The starting design is a nanobody that sits against a largely helical face of a Fido domain-containing protein from Hypocreales. All three binding loops (CDR1, CDR2 and CDR3) reach the target, as does part of the framework.

Target sequence: MSASVFRFLTTKQVKRLYDAHIARVQPTQPTYLESATYSPQQHKRYGEQDLFRLAGVLAQKIILNHAYQDGNKRISLLAADIFLKINGYQLQSELFYSRRPRPAATERPRRCCNDPVGR

Starting binder sequence: QVQLVESGGGSAQPGGSLRLSCAVSGSLKNIPSMGWFRQAPGKQRELVARIFEVLDIENYADSVKGRFTISRDNGWNTVYLQSNSLKPEDSAVYYCNVARGLRRHGTYENYWGQGTQVTVSS

Folding the sequences together gives this model.
Amino acid sequence: MSASVFRFLTTKQVKRLYDAHIARVQPTQPTYLESATYSPQQHKRYGEQDLFRLAGVLAQKIILNHAYQDGNKRISLLAADIFLKINGYQLQSELFYSRRPRPAATERPRRCCNDPVGR
Amino acid sequence: QVQLVESGGGSAQPGGSLRLSCAVSGSLKNIPSMGWFRQAPGKQRELVARIFEVLDIENYADSVKGRFTISRDNGWNTVYLQSNSLKPEDSAVYYCNVARGLRRHGTYENYWGQGTQVTVSS
């Protein structure tokens, strides 16, 4: 694929992610959520071609627009991550991993027999 | 804690098929994606297929589009990779992956199976 044709999350999809992974509540400001979820398409239309910058726009707008009573940071990061992934990006755990060690740490201690991930 | 057990690997002729299975057990809450990766000798691990069940979205590497299909059992926490029209280039260790999502700081924990070898004769 030579053109920058990206798949964008819809407001409905972001709400489904929130319901499934954070809490089963509706946004308190649904039009703010719509505005946030549409923002990456607008930036793309005005010339932004970097998938990671578009993911950042999505996360930032979800946070700044504060469409839910709670969990806006969590949904912003989940949505941005999913946006990257549905567009074919593989997140190497080391590239996006928290600086703090995680149990899956996160693959290094799993160098034995069944650690397939280069680290 | 999530545990992954792969099966279904083996040898195949070019043009043949294999069906890989991944049994997922443990806490299944907060799993936004499940998928298959593969690693051939001397190469980096690469995404083969990924499913986002909540979104009804599937992604495939360009090299397997039209040949491989990812799917899930309804409610049984098994992820499948139907691998058709196999080529020698598909030879690799295939790993099941579950990304278990966001706790505090919006990070994922990645869980991996032990891997299952797929060998397609040249």

CDR1 lies by target His21, CDR2 spans target residues including Leu17, Ile82 and Ile86, and CDR3 meets target Leu78 and Asp81. Numbering runs sequentially along each chain, without an antibody scheme, and every swap is in the binder. All structures and effects on binding here are computed predictions, not laboratory measurements.

## Step 1: F52S

Binder Phe52, in CDR2, rests against target Ile82, Lys85 and Ile86. Is F52S likely to harm binding?

Yes, the predicted harm is large, and the variant has no reliable placement on the target. Small, polar serine probably cannot cover the greasy patch beneath the ring. The starting design remains the running best.

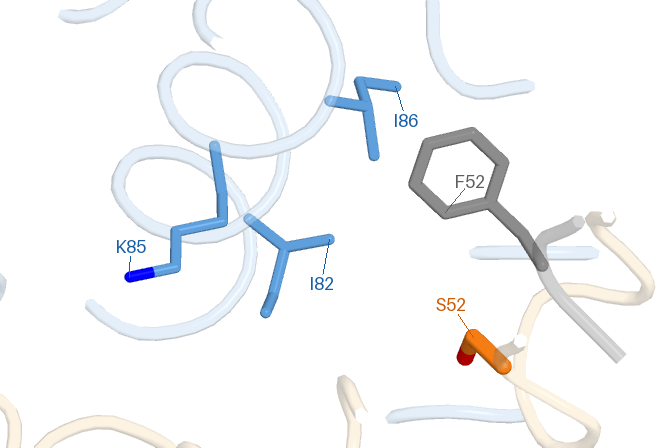
F52S is shown with the old side chain in gray, the new one in orange, and target Ile82, Lys85 and Ile86 in blue. Here and below, any dashes link polar atoms that lie close in one sampled model; the discussion ignores those that don't recur across predictions.

## Step 2: N30T

Binder Asn30, in CDR1, leans on target His21 and hydrogen-bonds to it. What does N30T do to predicted affinity?

Nothing meaningful, so the swap is not kept. The binder shifts and Thr30 meets target Ala20 instead, suggesting that the hydrogen bond is replaceable.

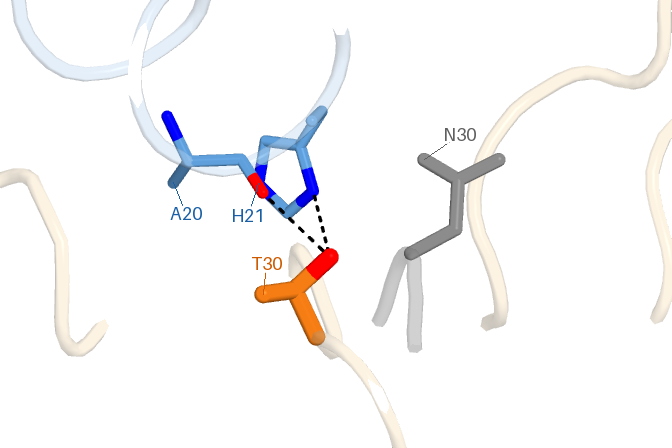
N30T beside target Ala20 and His21, with the old binder laid onto the new pose.

## Step 3: I31V+F52W

Binder Ile31 grazes target His21, while Phe52 covers target Ile82, Lys85 and Ile86. With I31V+F52W, does the binder become less sticky?

No, it is predicted to be about equally sticky, and neither swap is kept. The pose moves, but Trp52 covers the same residues. Another aromatic ring seems acceptable here.

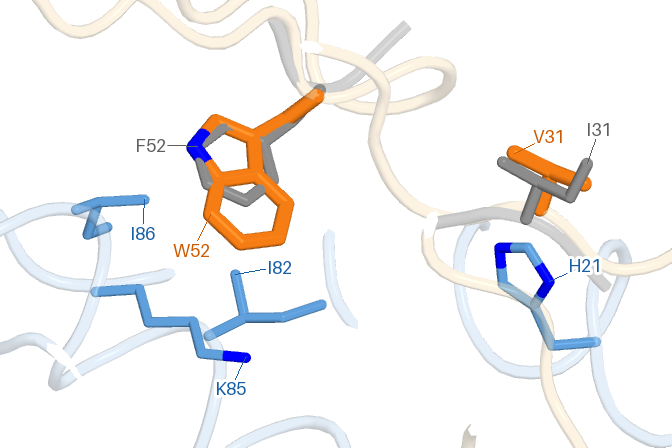
I31V+F52W with target His21, Ile82, Lys85 and Ile86.

## Step 4: R50Y+L55P+L102I+G106T

Binder Arg50 lies against the like-charged target Lys85 and hydrogen-bonds to the backbone of target Tyr89. Leu55 contacts target Gln13 and Leu17, Leu102 contacts target Leu77 and Leu78, and Gly106 brushes target Leu77. Is R50Y+L55P+L102I+G106T likely to be harmful?

Yes, likely very harmful, and the set is dropped. No dependable pose emerges. Proline may distort CDR2 and remove leucine's packing, but no single swap can be blamed.

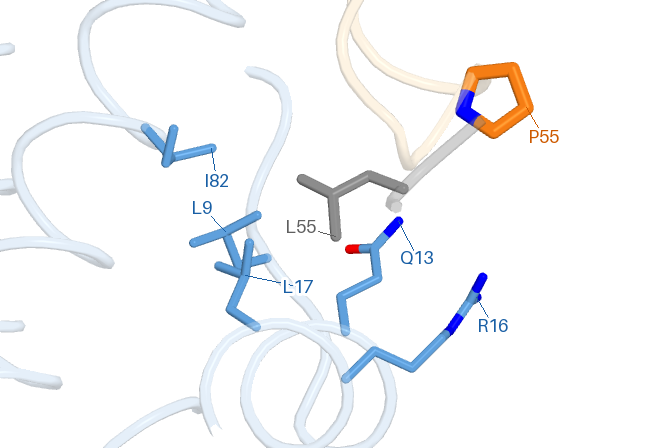
L55P near target Gln13 and Leu17, with the variant laid onto the earlier pose.

## Step 5: D56S

Binder Asp56, in CDR2, only skims target Arg16. What does D56S do to the binder's affinity?

Predicted affinity holds steady, and the running best stands. The pose shifts and Ser56 has no lasting contact, so the acid's attraction to the arginine probably contributes little.

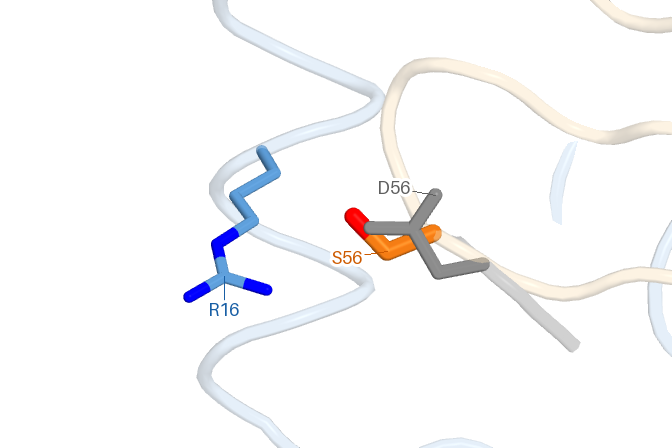
D56S beside target Arg16.

## Step 6: L55A

Binder Leu55 nestles against Gln13 and Leu17 on a target helix. Does L55A make the binder less sticky?

Yes, it is predicted to be less sticky, so leucine stays. The variant's placement is uncertain. Alanine is nonpolar too, but probably too short to fill the space against the helix.

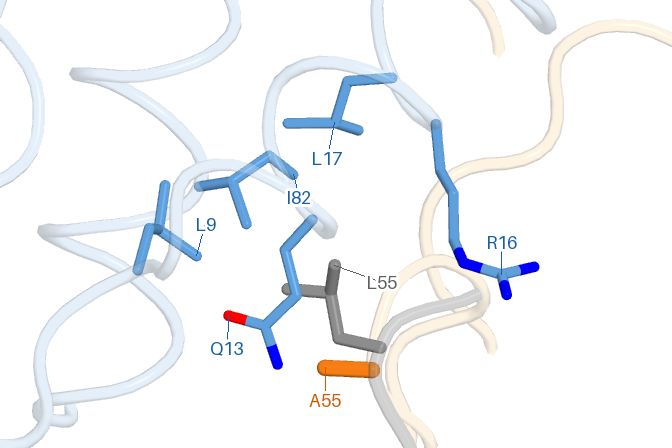
L55A among target Leu9, Gln13, Arg16, Leu17 and Ile82.

## Step 7: N30E+S33G

Binder Asn30 hydrogen-bonds to target His21, while Ser33 has no regular partner. Is N30E+S33G likely to hurt binding?

No, it is likely neutral, and is not carried forward. In a shifted pose, Glu30 hardly reaches target His21, again suggesting that asparagine's bond is dispensable.

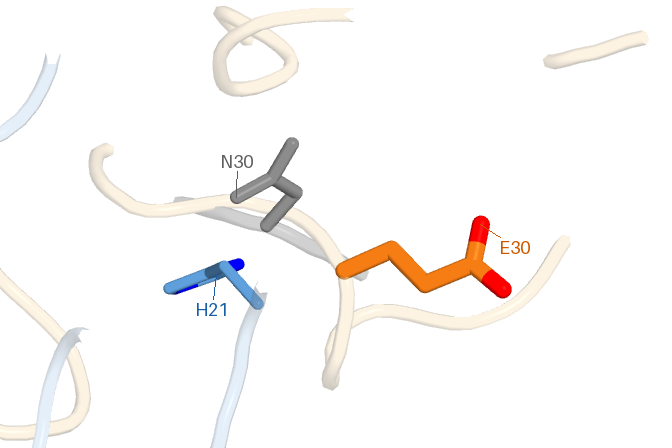
N30E beside target His21.

## Step 8: N59D+G106D

Binder Asn59, in CDR2, touches target Ile86 and hydrogen-bonds to its backbone, while Gly106 just reaches target Leu77. What does N59D+G106D do to predicted affinity?

It lowers it, leaving no trustworthy pose, and both swaps are discarded. Aspartate cannot donate a side-chain hydrogen bond as asparagine does, which may matter, but the new charge in CDR3 could also be responsible.

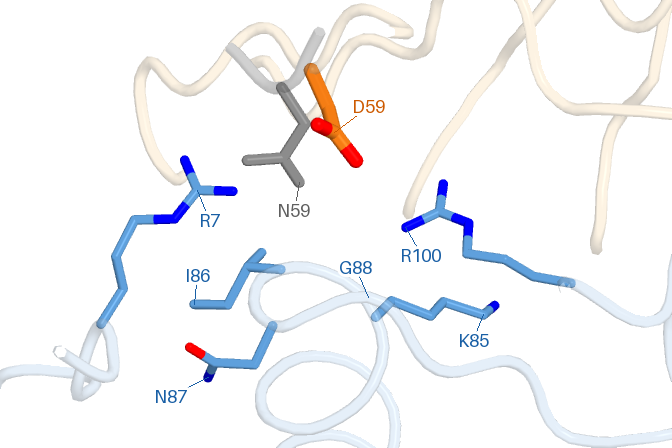
N59D near target Arg7, Lys85, Ile86 and Gly88.

## Step 9: L55R

Binder Leu55 sits on target Gln13 and Leu17. With L55R, does the binder lose stickiness?

Yes, it is expected to, and the running best is unchanged. No clear binding arrangement is found. Arginine has length, but brings positive charge near target Arg16. Taken with alanine's result, this suggests a need for nonpolar bulk.

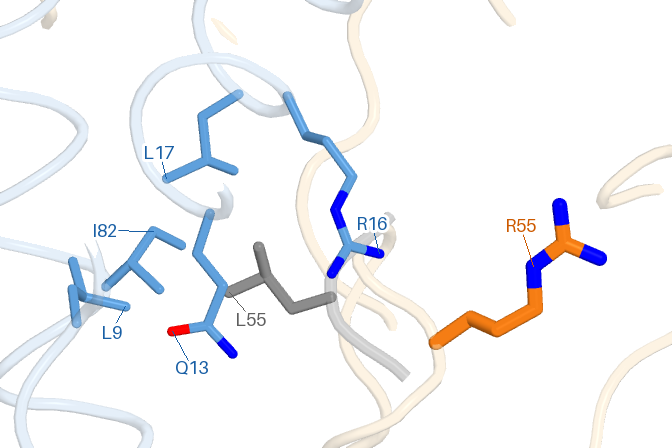
L55R near target Gln13, Arg16 and Leu17, with the variant laid onto the earlier pose.

## Step 10: A99D+Y108F

In CDR3, binder Ala99 grazes target Lys85, and Tyr108 presses on target Leu78 and Asp81, hydrogen-bonding to the latter. Is A99D+Y108F likely to harm binding?

No, it is likely beneficial, and becomes the running best. Asp99 forms a salt bridge with target Lys85, despite lying near the negative target Asp81, which Phe108 now only brushes. The binder shifts, losing Asn30's hydrogen bond to target His21 and Leu102's packing against target Leu78. The charge pair plausibly explains the gain, though neither swap is tested alone.

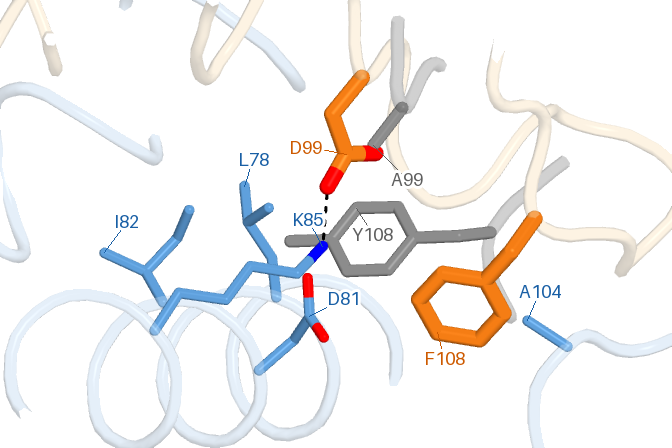
A99D+Y108F with target Leu78, Asp81, Ile82 and Lys85.

## Step 11: F52N

Binder Phe52 still covers target Ile82, Lys85 and Ile86. What does F52N do to affinity?

It lowers predicted affinity, so phenylalanine stays. The pose changes and Asn52 scarcely meets target Ile82. As with serine, a smaller polar group seems poorly matched to this hydrophobic patch.

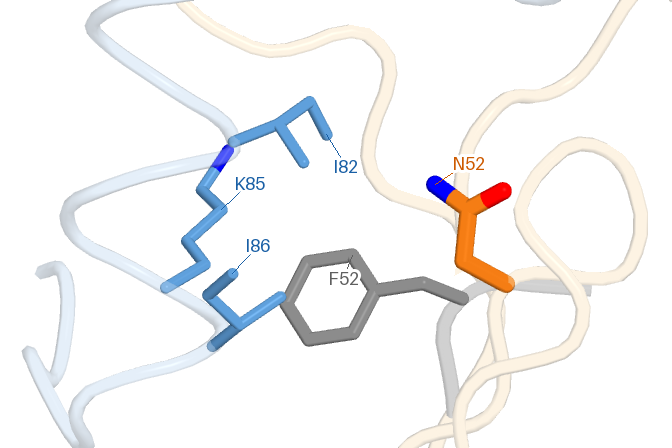
F52N beside target Ile82, Lys85 and Ile86.

## Step 12: V54L

Binder Val54, in CDR2, rests on target Arg16 and Ala20. Does V54L leave the binder less sticky?

No, it is predicted to be stickier, and the swap joins the running best. Leu54 trades that packing for a backbone hydrogen bond to target Arg16, and Leu55 gains one to target Gln13. Since these bonds use the binder's backbone, the larger side chain may help indirectly, by reseating the loop as the pose shifts.

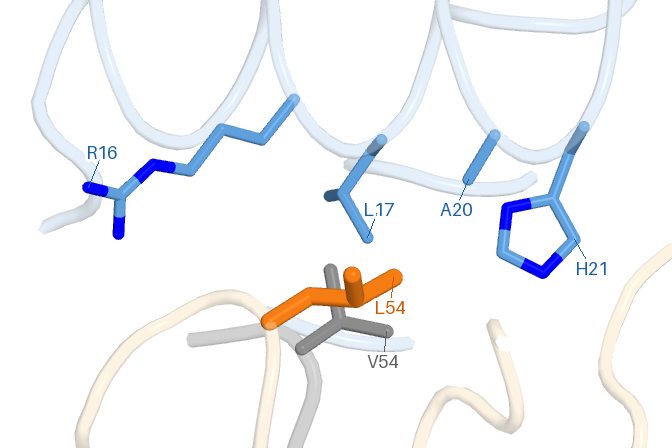
V54L with target Arg16, Leu17, Ala20 and His21.

## Step 13: L54M+I57L

Binder Leu54 bonds through its backbone to target Arg16, and Ile57 lies against target Arg7 and Ile86. Is L54M+I57L likely to be harmful?

Yes, likely harmful, and the pair is dropped. Met54 keeps the bond and adds contact with target Ala20, while Glu58's backbone gains a bond to target Arg7. However, Leu57 retains only target Ile86, and Phe52 loses target Ile82. The lost packing may outweigh the additions.

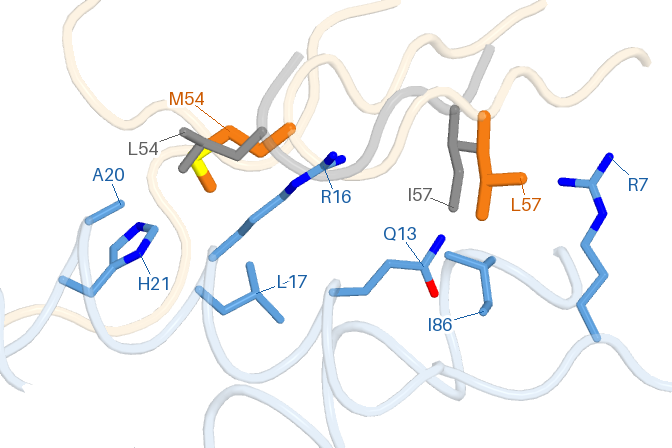
L54M+I57L with target Arg7, Arg16, Ala20 and Ile86.

## Step 14: F52V+G101P+L102P+N110K

Binder Phe52 covers target Ile82, Lys85 and Ile86. In CDR3, Gly101 skims target Leu78, Leu102 contacts target Arg74, Leu77 and Leu78, and Asn110's backbone bonds to target Ser98 and Arg99. What does F52V+G101P+L102P+N110K do to affinity?

Modelled affinity falls, and the running best stands. Val52 keeps only target Ile82, Pro101 meets target His21, Pro102 loses target Leu78, and Lys110 approaches the like-charged target Lys85. The shifted binder gains contacts, including a salt bridge from Arg104 to target Asp70, but Leu55 loses its bond to target Gln13 and its packing on target Leu17. A looser CDR2 and charge repulsion could both contribute.

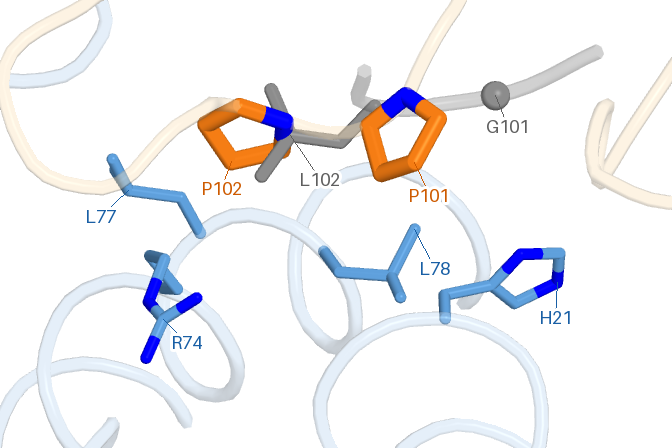
G101P+L102P with target His21, Arg74, Leu77 and Leu78.

## Step 15: D99R+F108W

Binder Asp99 pairs with target Lys85 near target Asp81, and Phe108 now lies against target Asp81 and Arg100. With D99R+F108W, does the binder become less sticky?

Yes, far less sticky in the prediction, so neither swap is kept. The variant cannot be placed with confidence. Reversing the charge probably turns a salt bridge into repulsion, although tryptophan's bulk may also interfere.

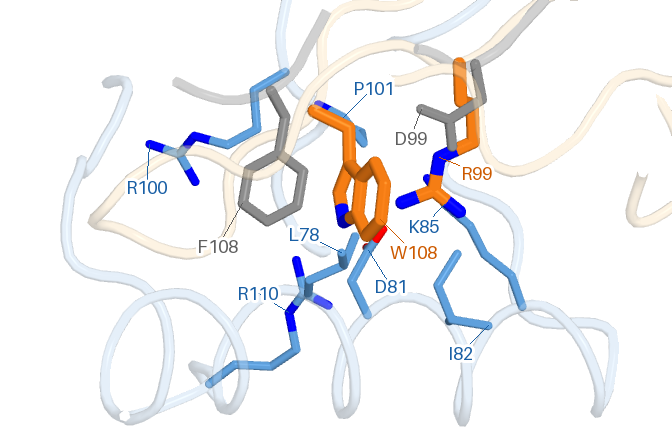
D99R+F108W near target Asp81, Lys85 and Arg100, with the variant laid onto the earlier pose.

## Step 16: P32I+E58T+G101Y+R103P

Binder Pro32 rests on target His21, Glu58 grazes target Arg7, Gly101 brushes target Leu78, and Arg103 has no steady partner. Is P32I+E58T+G101Y+R103P likely to harm binding?

No, it is likely beneficial, and all four swaps enter the running best. Ile32 contacts target His21 and Ile82, and Tyr101 spans target His21 and Leu78. Thr58 and Pro103 make only glancing contact. Binder Asn30 leaves target Ala20 and bonds to target His21 by side chain instead of backbone, while Leu54 settles against target Arg16. Fuller packing around the histidine may explain the gain, but no swap is isolated.

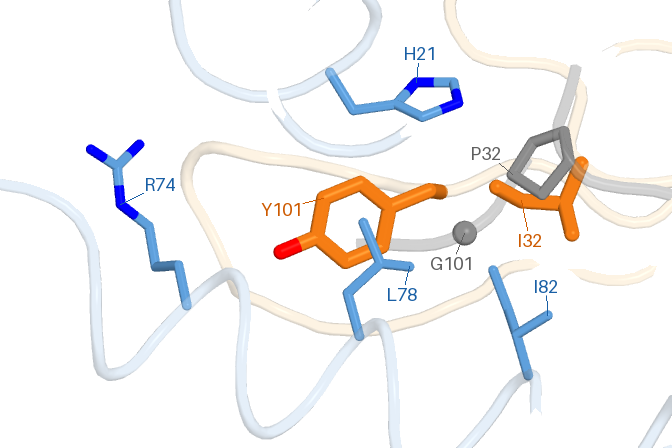
P32I+G101Y with target His21, Arg74, Leu78 and Ile82.

## Step 17: I31V+H105T

Binder Ile31 lightly touches target His21, and His105, in CDR3, has no stable contact. What does I31V+H105T do to predicted affinity?

Nothing meaningful, and the pair is left out. Val31 and Thr105 remain just as peripheral, probably explaining the tolerance, though Leu54 loses contact with target Ala20.

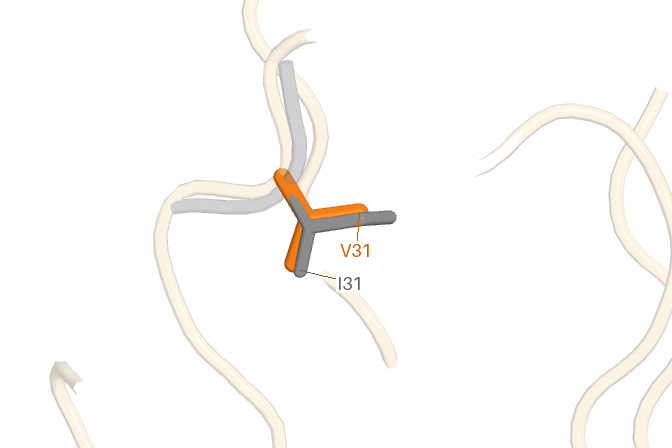
I31V, with the old binder laid onto the new pose and no target residue close enough to draw.

## Step 18: H105T

Binder His105 has no consistent target partner. Does H105T alone make the binder less sticky?

No, predicted stickiness is about equal, and histidine stays. Thr105 finds no partner either. The shifted binder loses Arg45's bond to the backbone of target Leu95 and Asn110's contact with target Glu94, while Asp99 escapes that glutamate's like charge. These changes may offset each other.

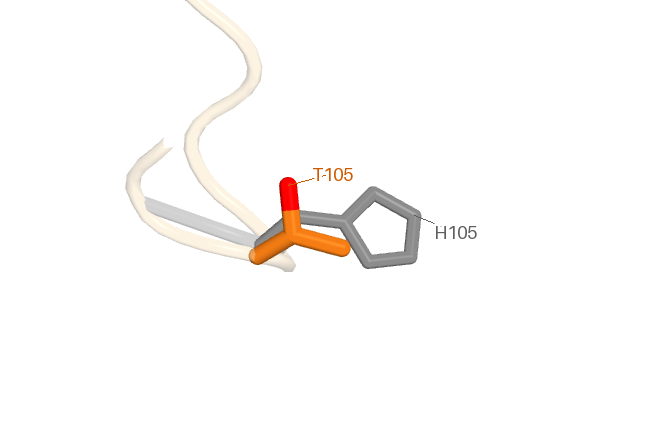
H105T, with the old binder laid onto the new pose and no target residue near enough to show.

## Which design is best overall?

The design from step 16 carries P32I+V54L+E58T+A99D+G101Y+R103P+Y108F. It is predicted to bind far better than the start, with a confidently modelled interface.

Its sequence: QVQLVESGGGSAQPGGSLRLSCAVSGSLKNIISMGWFRQAPGKQRELVARIFELLDITNYADSVKGRFTISRDNGWNTVYLQSNSLKPEDSAVYYCNVDRYLPRHGTFENYWGQGTQVTVSS

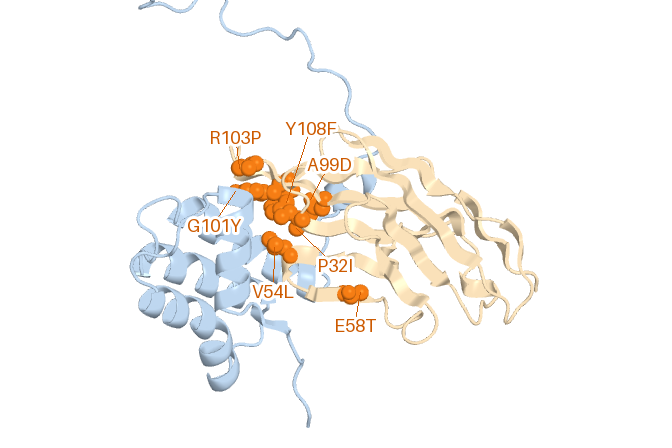
The whole final complex, with the target pale blue, the binder pale orange, and side chains that differ from the start as orange spheres.

## What does this target want from a binder?

The predictions favor a hydrophobic CDR2, with an aromatic ring at binder position 52 over target Lys85 and Ile86, and leucines at 54 and 55 along the target helix from Gln13 to Ala20. Binder Ile57 and Asn59 also meet target Ile86 and seem worth keeping, though each is changed only alongside another swap.

They also favor, on evidence from combined swaps, an acid at binder position 99 facing target Lys85, and bulky side chains such as Ile32 and Tyr101 around target His21, Leu78 and Ile82. Binder Phe108 rests on target Leu78 and Asp81, and the framework's Phe37, Arg45 and Trp112 add untested support around target Leu95.

Binder positions 30, 31, 33, 56 and 105 tolerate the swaps tried, without predicted gain. The clearest things to avoid are small polar residues at 52 and a shortened or positively charged side chain at 55. Proline at 55 and positive charge facing target Lys85 from positions 99 or 110 are suspect too, though seen only in combinations.